Nanobody designs against a putative pterin-4-alpha-carbinolamine dehydratase

The surface covered by the nanobody lay on two helical stretches of the target, a putative pterin-4-alpha-carbinolamine dehydratase from Alphaproteobacteria. One, near the N-terminus, was largely hydrophobic, and the other, near the C-terminus, presented an arginine and a serine. Nothing was measured in the lab, so all structures and outcomes here are computational predictions.

Target sequence: MPDIAAAMLQGWSAQTGPREALSKTFTFASFADAIQWMVQIAAEADRLDHHPEWFNVYDRVEVCLTTHDAGGVTTLDLALARFMDAAFSK

Starting nanobody: QVQLVESGGGLVQAGDSLRLSCAASGLTLSNYSMGWFRQAPGREREFVASINWGGGTTYGTDSVKGRFAISRDNAKNTMYLQMNSLKPEDTAVYYCAAVNIFSIDVDDLYWGQGTQVTVSS

Computed backbone of the complex, before any changes:
Amino acid sequence: MPDIAAAMLQGWSAQTGPREALSKTFTFASFADAIQWMVQIAAEADRLDHHPEWFNVYDRVEVCLTTHDAGGVTTLDLALARFMDAAFSK
Amino acid sequence: QVQLVESGGGLVQAGDSLRLSCAASGLTLSNYSMGWFRQAPGREREFVASINWGGGTTYGTDSVKGRFAISRDNAKNTMYLQMNSLKPEDTAVYYCAAVNIFSIDVDDLYWGQGTQVTVSS
């Protein structure tokens, strides 16, 4: 498992269930802003060939990052987490 | 050069309070998310609390959340951890850390050298 300290400083939580994961909820000013952000993430996810498990309700997106083939968190999950945080901060 | 320096650790009795400080130089904290980790002998490093650039806070466990409060003073370039109702299980070396909020690269993560907190019963 890679070092997740940077992600935790950005508000990600480590989950221990049947598979290790990182989780974080992003809250937006509007539904449209949430969707626009998700579209940005989708493009990066396709570029990385690595996709989040996520749930959107209204202005909130609940994200879970894990790598099924590895059985837990990998550097791909961390790369996507960093991109999510950077896109959210703009 | 970026440097984070912790202070405020020491030996205290169960039930006491301590305030840890993390002073930064070589960077402006307003562009960083910051936090505290701790490590007791023979245990893995544990996340304690974080505070993002906008002031939002996260705590590692419910026990810590009810007793510890993280804050930052950007004018003094310093982050704080107020620790109340200390317990012997809080004994650890406490490390501050900072990450650039716009970095896609993990190399923009900085650590302090740690400050010892010892809580006797």

Numbering runs sequentially along each chain and follows no antibody scheme. At the start, the nanobody's F37, F47, S50, A97, V99, L109 and W111 covered the target's A5, A6, M8 and L9, while framework residue R45 formed a salt bridge with the target's D3. CDR3 reached across to the target's R82 and S89. All mutations are in the nanobody, and each design was compared with the parent sequence, meaning the best one up to that point.

The first design, V99P/V106G, changed two CDR3 valines. V99 had rested against the target's A6, L9 and Q10, and V106 against its R82. It was a much poorer predicted binder, and the model could not place it reliably. Proline restricts a backbone and glycine loosens it, so either may have disturbed the loop.

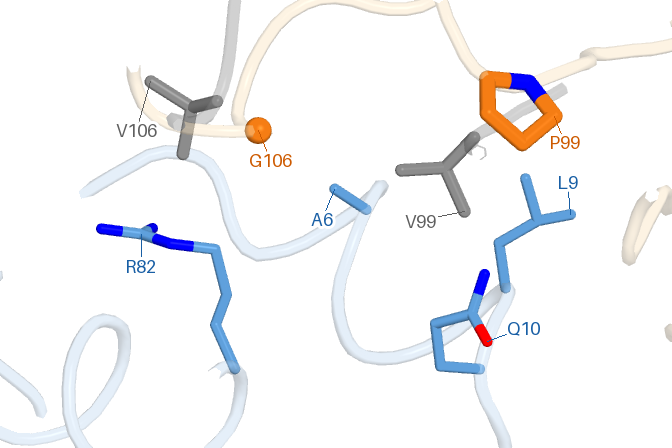
V99P/V106G near target A6, L9, Q10 and R82, with old side chains in gray, new ones in orange and target residues in blue. Dashes in these pictures mark polar contacts in a single prediction; the text counts only contacts that most of the models share.

Y59T/F102Y altered a CDR2 tyrosine that had no consistent target contact and a CDR3 phenylalanine lying against the target's S89. The pair was predicted to strengthen binding and became the parent sequence. T59 grazed the target's G11, and Y102 kept the contact with S89. A hydroxyl may suit that polar neighbor, although no new hydrogen bond appeared.

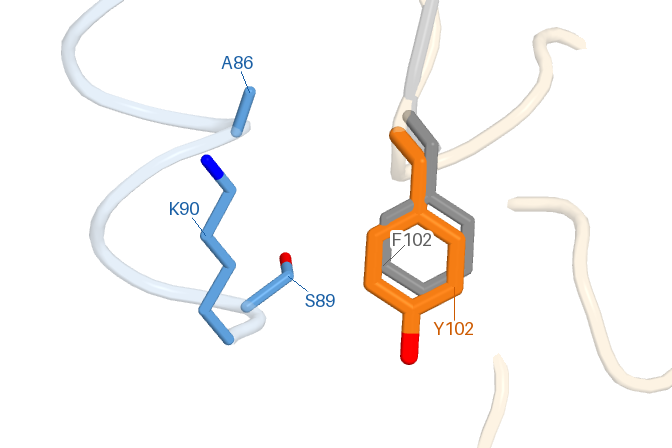
F102Y beside target A86, S89 and K90.

In S50I/S103N, the CDR2 serine had sat against the target's L9, and the CDR3 serine had only brushed R82. This design was predicted to bind much worse. The replacements kept those contacts, but the nanobody's A97 lost touch with L9. A bulkier residue at 50 may have crowded the space around that leucine.

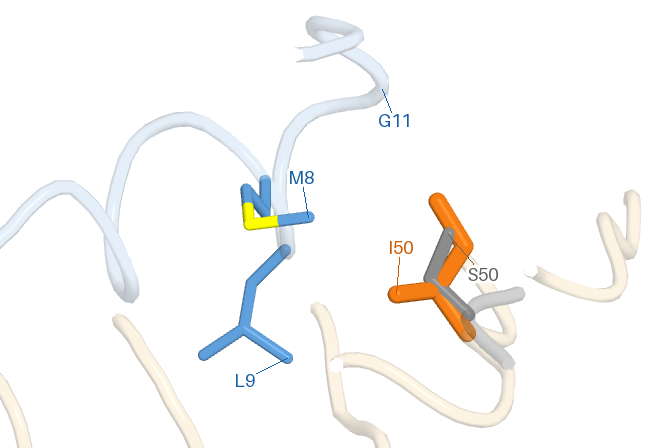
S50I with target M8, L9 and G11.

M34I/L109N replaced a CDR1 methionine at the fringe of the target's L9 and a CDR3 leucine in light contact with A5, A6 and L9. Predicted binding weakened greatly. N109 grazed only A6. The nanobody's S33, S50 and N52 gained contacts around L9 and Q10, but A97, V99 and I104 each lost one. A polar amide probably suited this hydrophobic patch poorly, though M34I may share the blame.

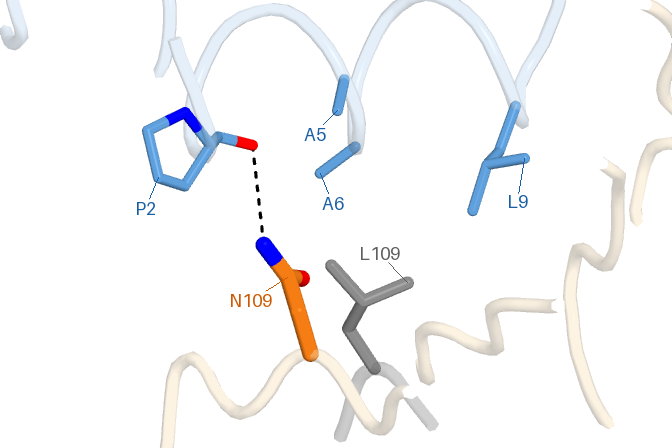
L109N near target P2, A5, A6 and L9.

I101L/D105Y fell within CDR3, where I101 had skimmed the target's Q10, D85, A86 and S89, and D105 had skimmed R82. The result was a poorer predicted binder. L101 settled against Q10, Y105 stayed marginal, and the neighboring Y102 came away from S89. The loop may have been drawn away from the C-terminal helix.

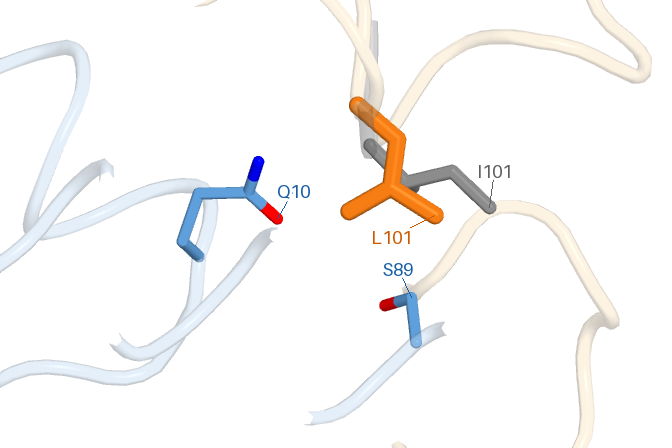
I101L with target Q10 and S89.

G35S/I101L paired the same mutation of the lightly engaged I101 with one at a CDR1 glycine bordering the target's L9. It was predicted to bind far worse, and no dependable complex emerged. Since I101L had already been modelled in a bound design, suspicion fell on the side chain added at 35.

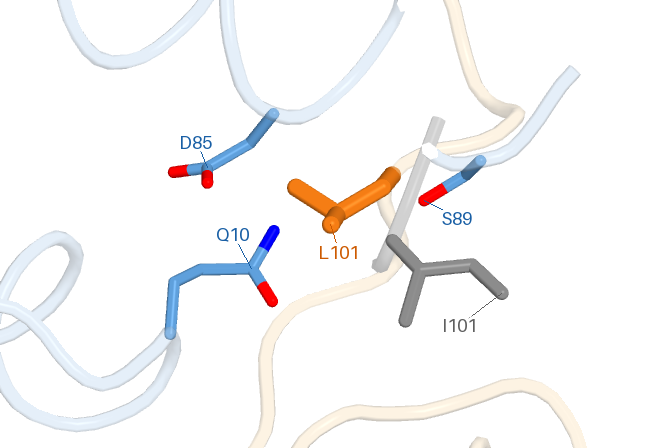
I101L, laid onto the parent's pose, with target Q10, D85 and S89.

D105K/L109V revisited the aspartate at the edge of the target's R82 and the leucine loosely touching A5, A6 and L9. This was a better predicted binder, and it became the parent sequence. V109 fitted closely against all three residues. The backbones of the nanobody's N100, S103 and K105 hydrogen-bonded to R82, while I104 traded its own bond for contact with the target's F83. A shorter hydrophobe may have let CDR3 seat more closely. The lysine bonded through its backbone, so the role of its charge was unclear.

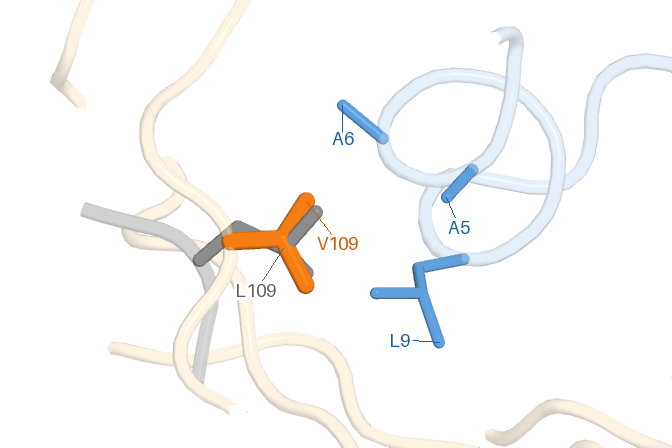
L109V against target A5, A6 and L9.

With M34V/V106W, the methionine grazing the target's L9 was changed along with V106, which by now lay on the target's L78 and A79. The mutations were predicted to weaken binding sharply. The pose shifted, and W106 lay against A6, A7, Q10, A81 and R82 instead. Despite gains at the N-terminal helix, the nanobody's V99, N100 and I101 lost their hold on Q10, R82 and S89, respectively. Tryptophan was probably too large for the valine's place.

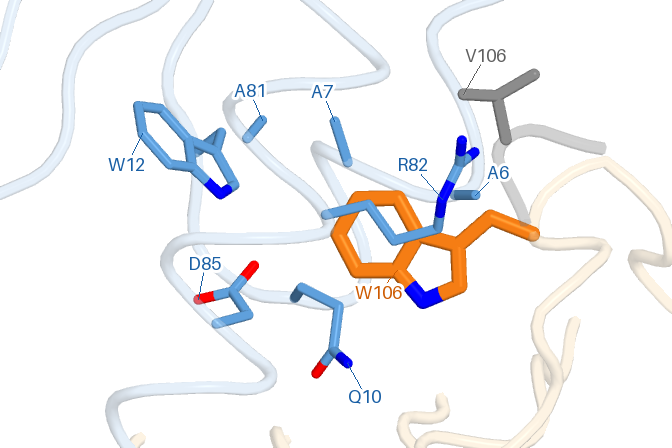
V106W among target A6, A7, Q10, W12, A81, R82 and D85.

S33I/M34V changed adjacent CDR1 residues, the serine that hydrogen-bonded to the target's Q10 and the methionine near L9. It proved a far poorer predicted binder, with no trustworthy placement. An isoleucine side chain cannot make that hydrogen bond, though M34V was also present in the preceding design and may have contributed.

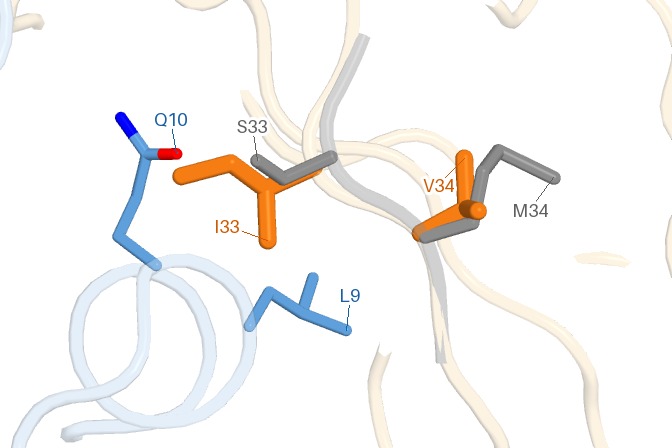
S33I/M34V, laid onto the parent's pose, beside target L9 and Q10.

In S33Q/N100D, the same partner of the target's Q10 was mutated together with N100, whose backbone bonded to R82. Binding was predicted to be much weaker. Q33 kept the hydrogen bond and added close contact with Q10, but D100 lost R82, the nanobody's I101 and Y102 left S89, and I104 left F83. With the losses concentrated in CDR3, N100D was the likelier cause.

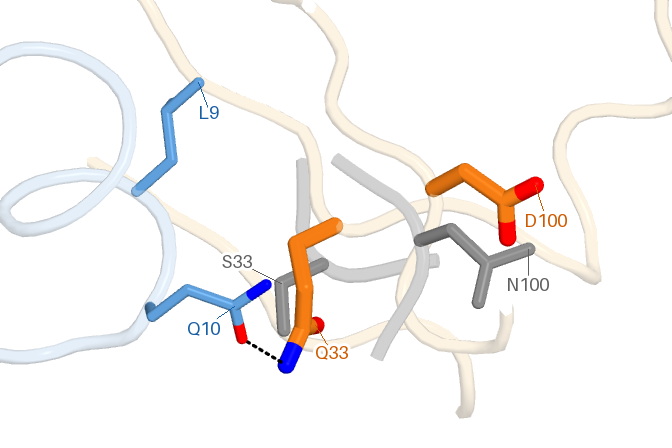
S33Q/N100D near target L9 and Q10.

M34I/V109G combined a change at the methionine bordering the target's L9 with removal of the valine side chain covering A5, A6 and L9. The design was predicted to bind much worse and could not be docked with confidence. M34I had appeared in a bound model earlier, which pointed to the lost hydrophobic cover at 109.

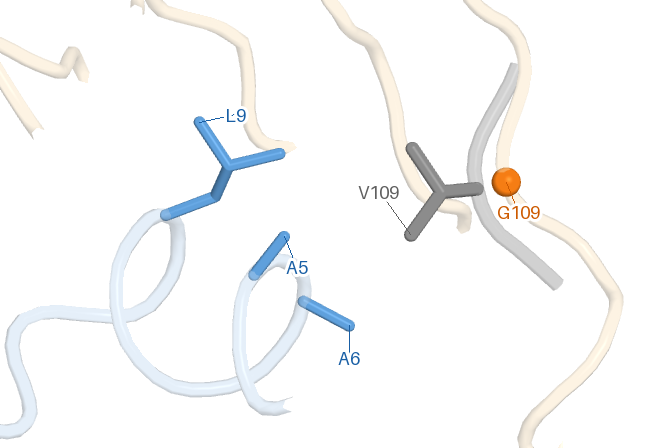
V109G with target A5, A6 and L9.

S50Y/V99Q replaced two residues that lay against the target's L9, with V99 also meeting Q10. Predicted binding dropped steeply, and the model found no convincing arrangement. As with isoleucine, position 50 may have lacked room for tyrosine, while glutamine at 99 would put a polar group beside the leucine.

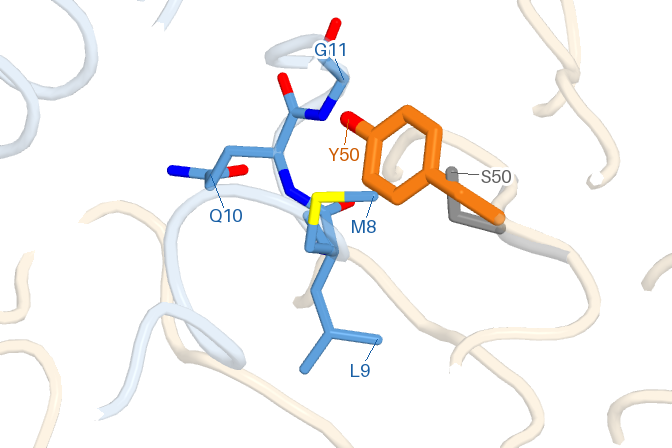
S50Y, laid onto the parent's pose, near target M8, L9, Q10 and G11.

M34W/V109W put tryptophans in place of the methionine near the target's L9 and the valine on A5, A6 and L9. It was a poorer predicted binder. W34 still only grazed L9, and W109 reached D3, A5 and A6 but not L9. The nanobody's F37, V99 and V106 gained contacts, but D108 lost a salt bridge to R82 and W111 lost A5. The large ring at 109 seemed to cover the patch at its neighbors' expense.

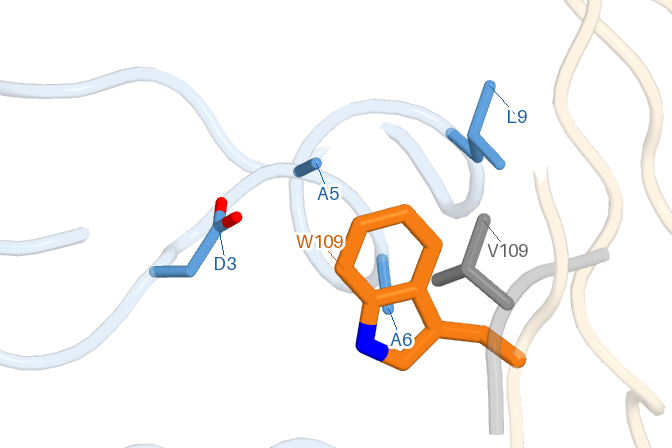
V109W beside target D3, A5, A6 and L9.

G35N/V106I enlarged both the glycine next to the target's L9 and the valine on L78 and A79. The pair was predicted to weaken binding severely, leaving no credible complex. Valine to isoleucine is a small step, so lack of room at 35 was the more plausible explanation.

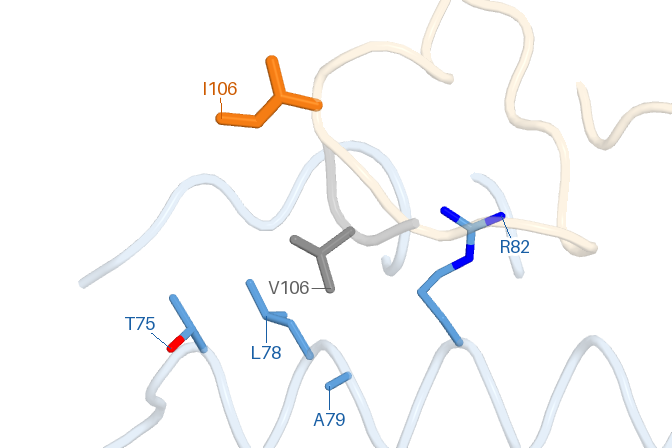
V106I, laid onto the parent's pose, with target T75, L78, A79 and R82.

V106R/D108E changed the valine on the target's L78 and A79 and the CDR3 aspartate that formed a salt bridge with R82. This design was predicted to bind worse. R106 only brushed R82, and E108 made no lasting contact. The nanobody's D107 took over the salt bridge and I104 regained its backbone bond, but N100 and S103 lost theirs and I101 left S89. A long, charged side chain probably substituted badly for valine on that hydrophobic spot.

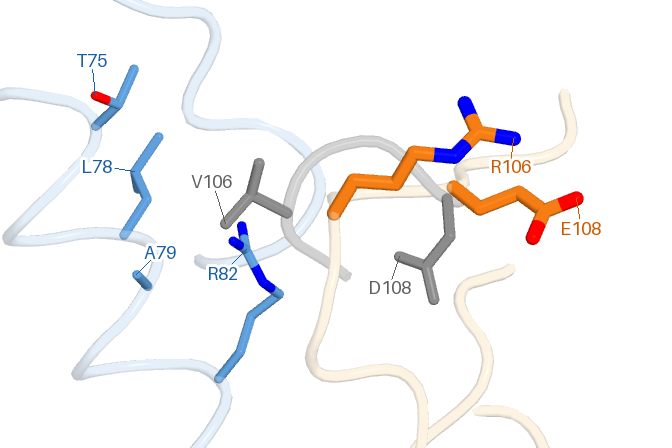
V106R/D108E near target T75, L78, A79 and R82.

Y102F/D108N removed the hydroxyl from the tyrosine on the target's S89 and the charge from the aspartate paired with R82. Weaker binding was predicted. Neither new residue held a stable contact. This agreed with the earlier hint that tyrosine suits 102, though the lost salt bridge could equally explain it.

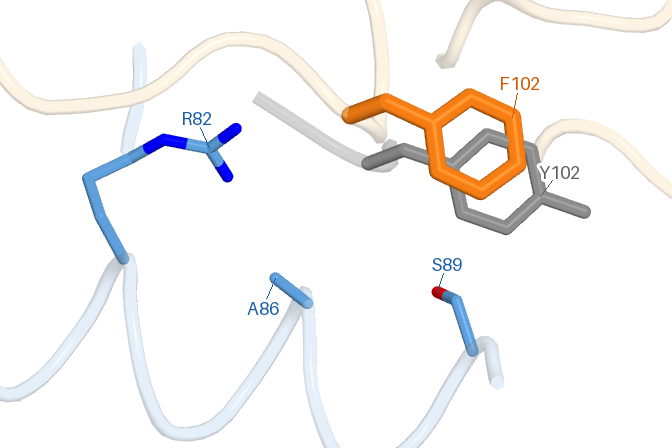
Y102F with target R82, A86 and S89.

G35L/D108S again involved the glycine beside the target's L9 and the aspartate bridging to R82. It was a much poorer predicted binder that the model could not position reliably. Other substitutions at 108 had cost less, whereas every side chain tried at 35 coincided with loss of the pose, suggesting that only glycine fitted there.

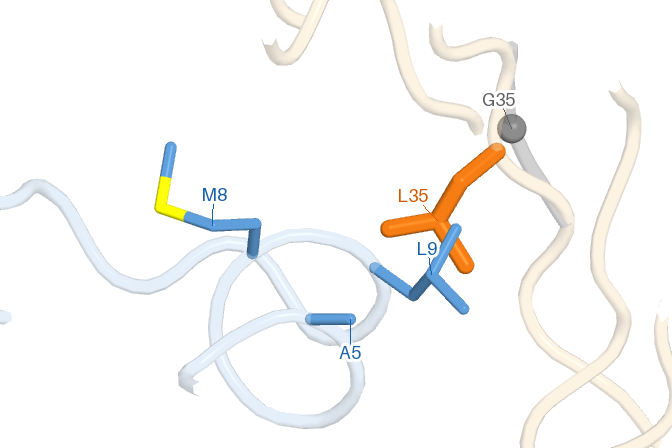
G35L, laid onto the parent's pose, near target A5, M8 and L9.

S33D/A97G mutated the serine hydrogen-bonded to the target's Q10 and the CDR3 alanine resting on L9. The design was predicted to bind better and became the parent sequence. D33 kept the hydrogen bond and pressed against Q10, while G97 only grazed L9. The nanobody's F37 gained contact with M8, V99 with A6, and the V106 backbone bonded to R82. In exchange, N100 lost its bond, D108 its salt bridge and V109 its contact with A5. Removing a methyl group may have let the helix settle differently, but neither mutation was tested alone.

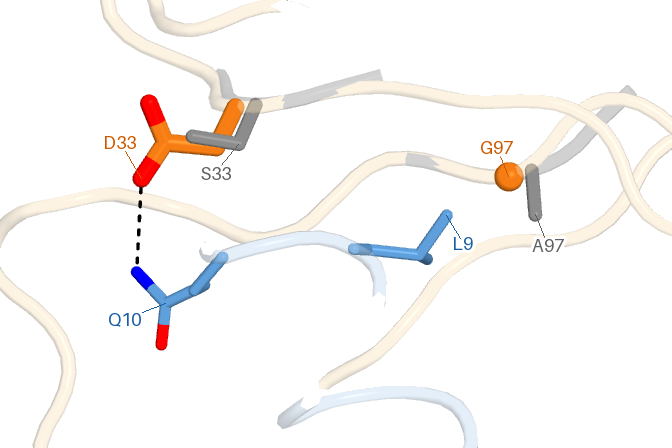
S33D/A97G beside target L9 and Q10.

That design was the best overall. It carried S33D/Y59T/A97G/F102Y/D105K/L109V and was a far better predicted binder than the starting nanobody, with a confidently modelled interface.

Final nanobody: QVQLVESGGGLVQAGDSLRLSCAASGLTLSNYDMGWFRQAPGREREFVASINWGGGTTTGTDSVKGRFAISRDNAKNTMYLQMNSLKPEDTAVYYCGAVNIYSIKVDDVYWGQGTQVTVSS

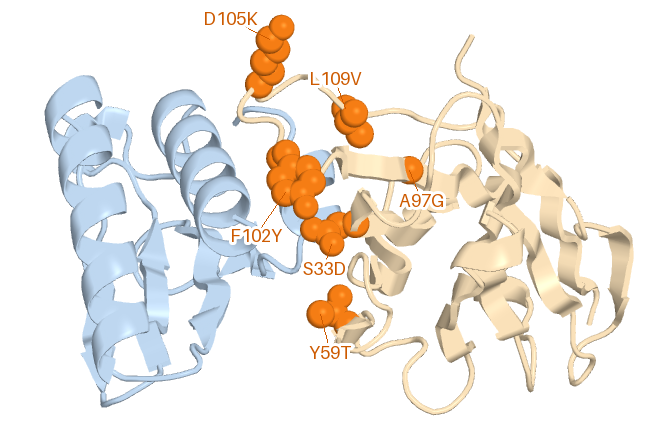
The final complex, with the target in pale blue, the nanobody in pale orange and side chains that differ from the start as orange spheres.

On the target's N-terminal helix, the predictions favored hydrophobic cover for A5, A6, M8 and L9, supplied by the nanobody's F37, F47 and W111 and by compact valines at 99 and 109. They also favored leaving room around L9, with glycine at 35 and 97 and serine at 50. The target's Q10 was best served by a short hydrogen-bonding residue at 33, and its D3 paired with the nanobody's R45.

On the C-terminal helix, the favored CDR3 offered the target's R82 backbone hydrogen bonds from positions 103, 105, 106 and 108. It set V106 on L78 and A79, I104 on F83, and I101 and Y102 on S89. Aspartate remained the preferred residue at 108, although its salt bridge was dispensable.

The predictions argued against any side chain at 35, bulk at 50, replacing the valines at 99, 106 or 109, and changing M34 or N100. Because mutations always came in pairs, these preferences are inferences, best supported where several substitutions at one position agreed.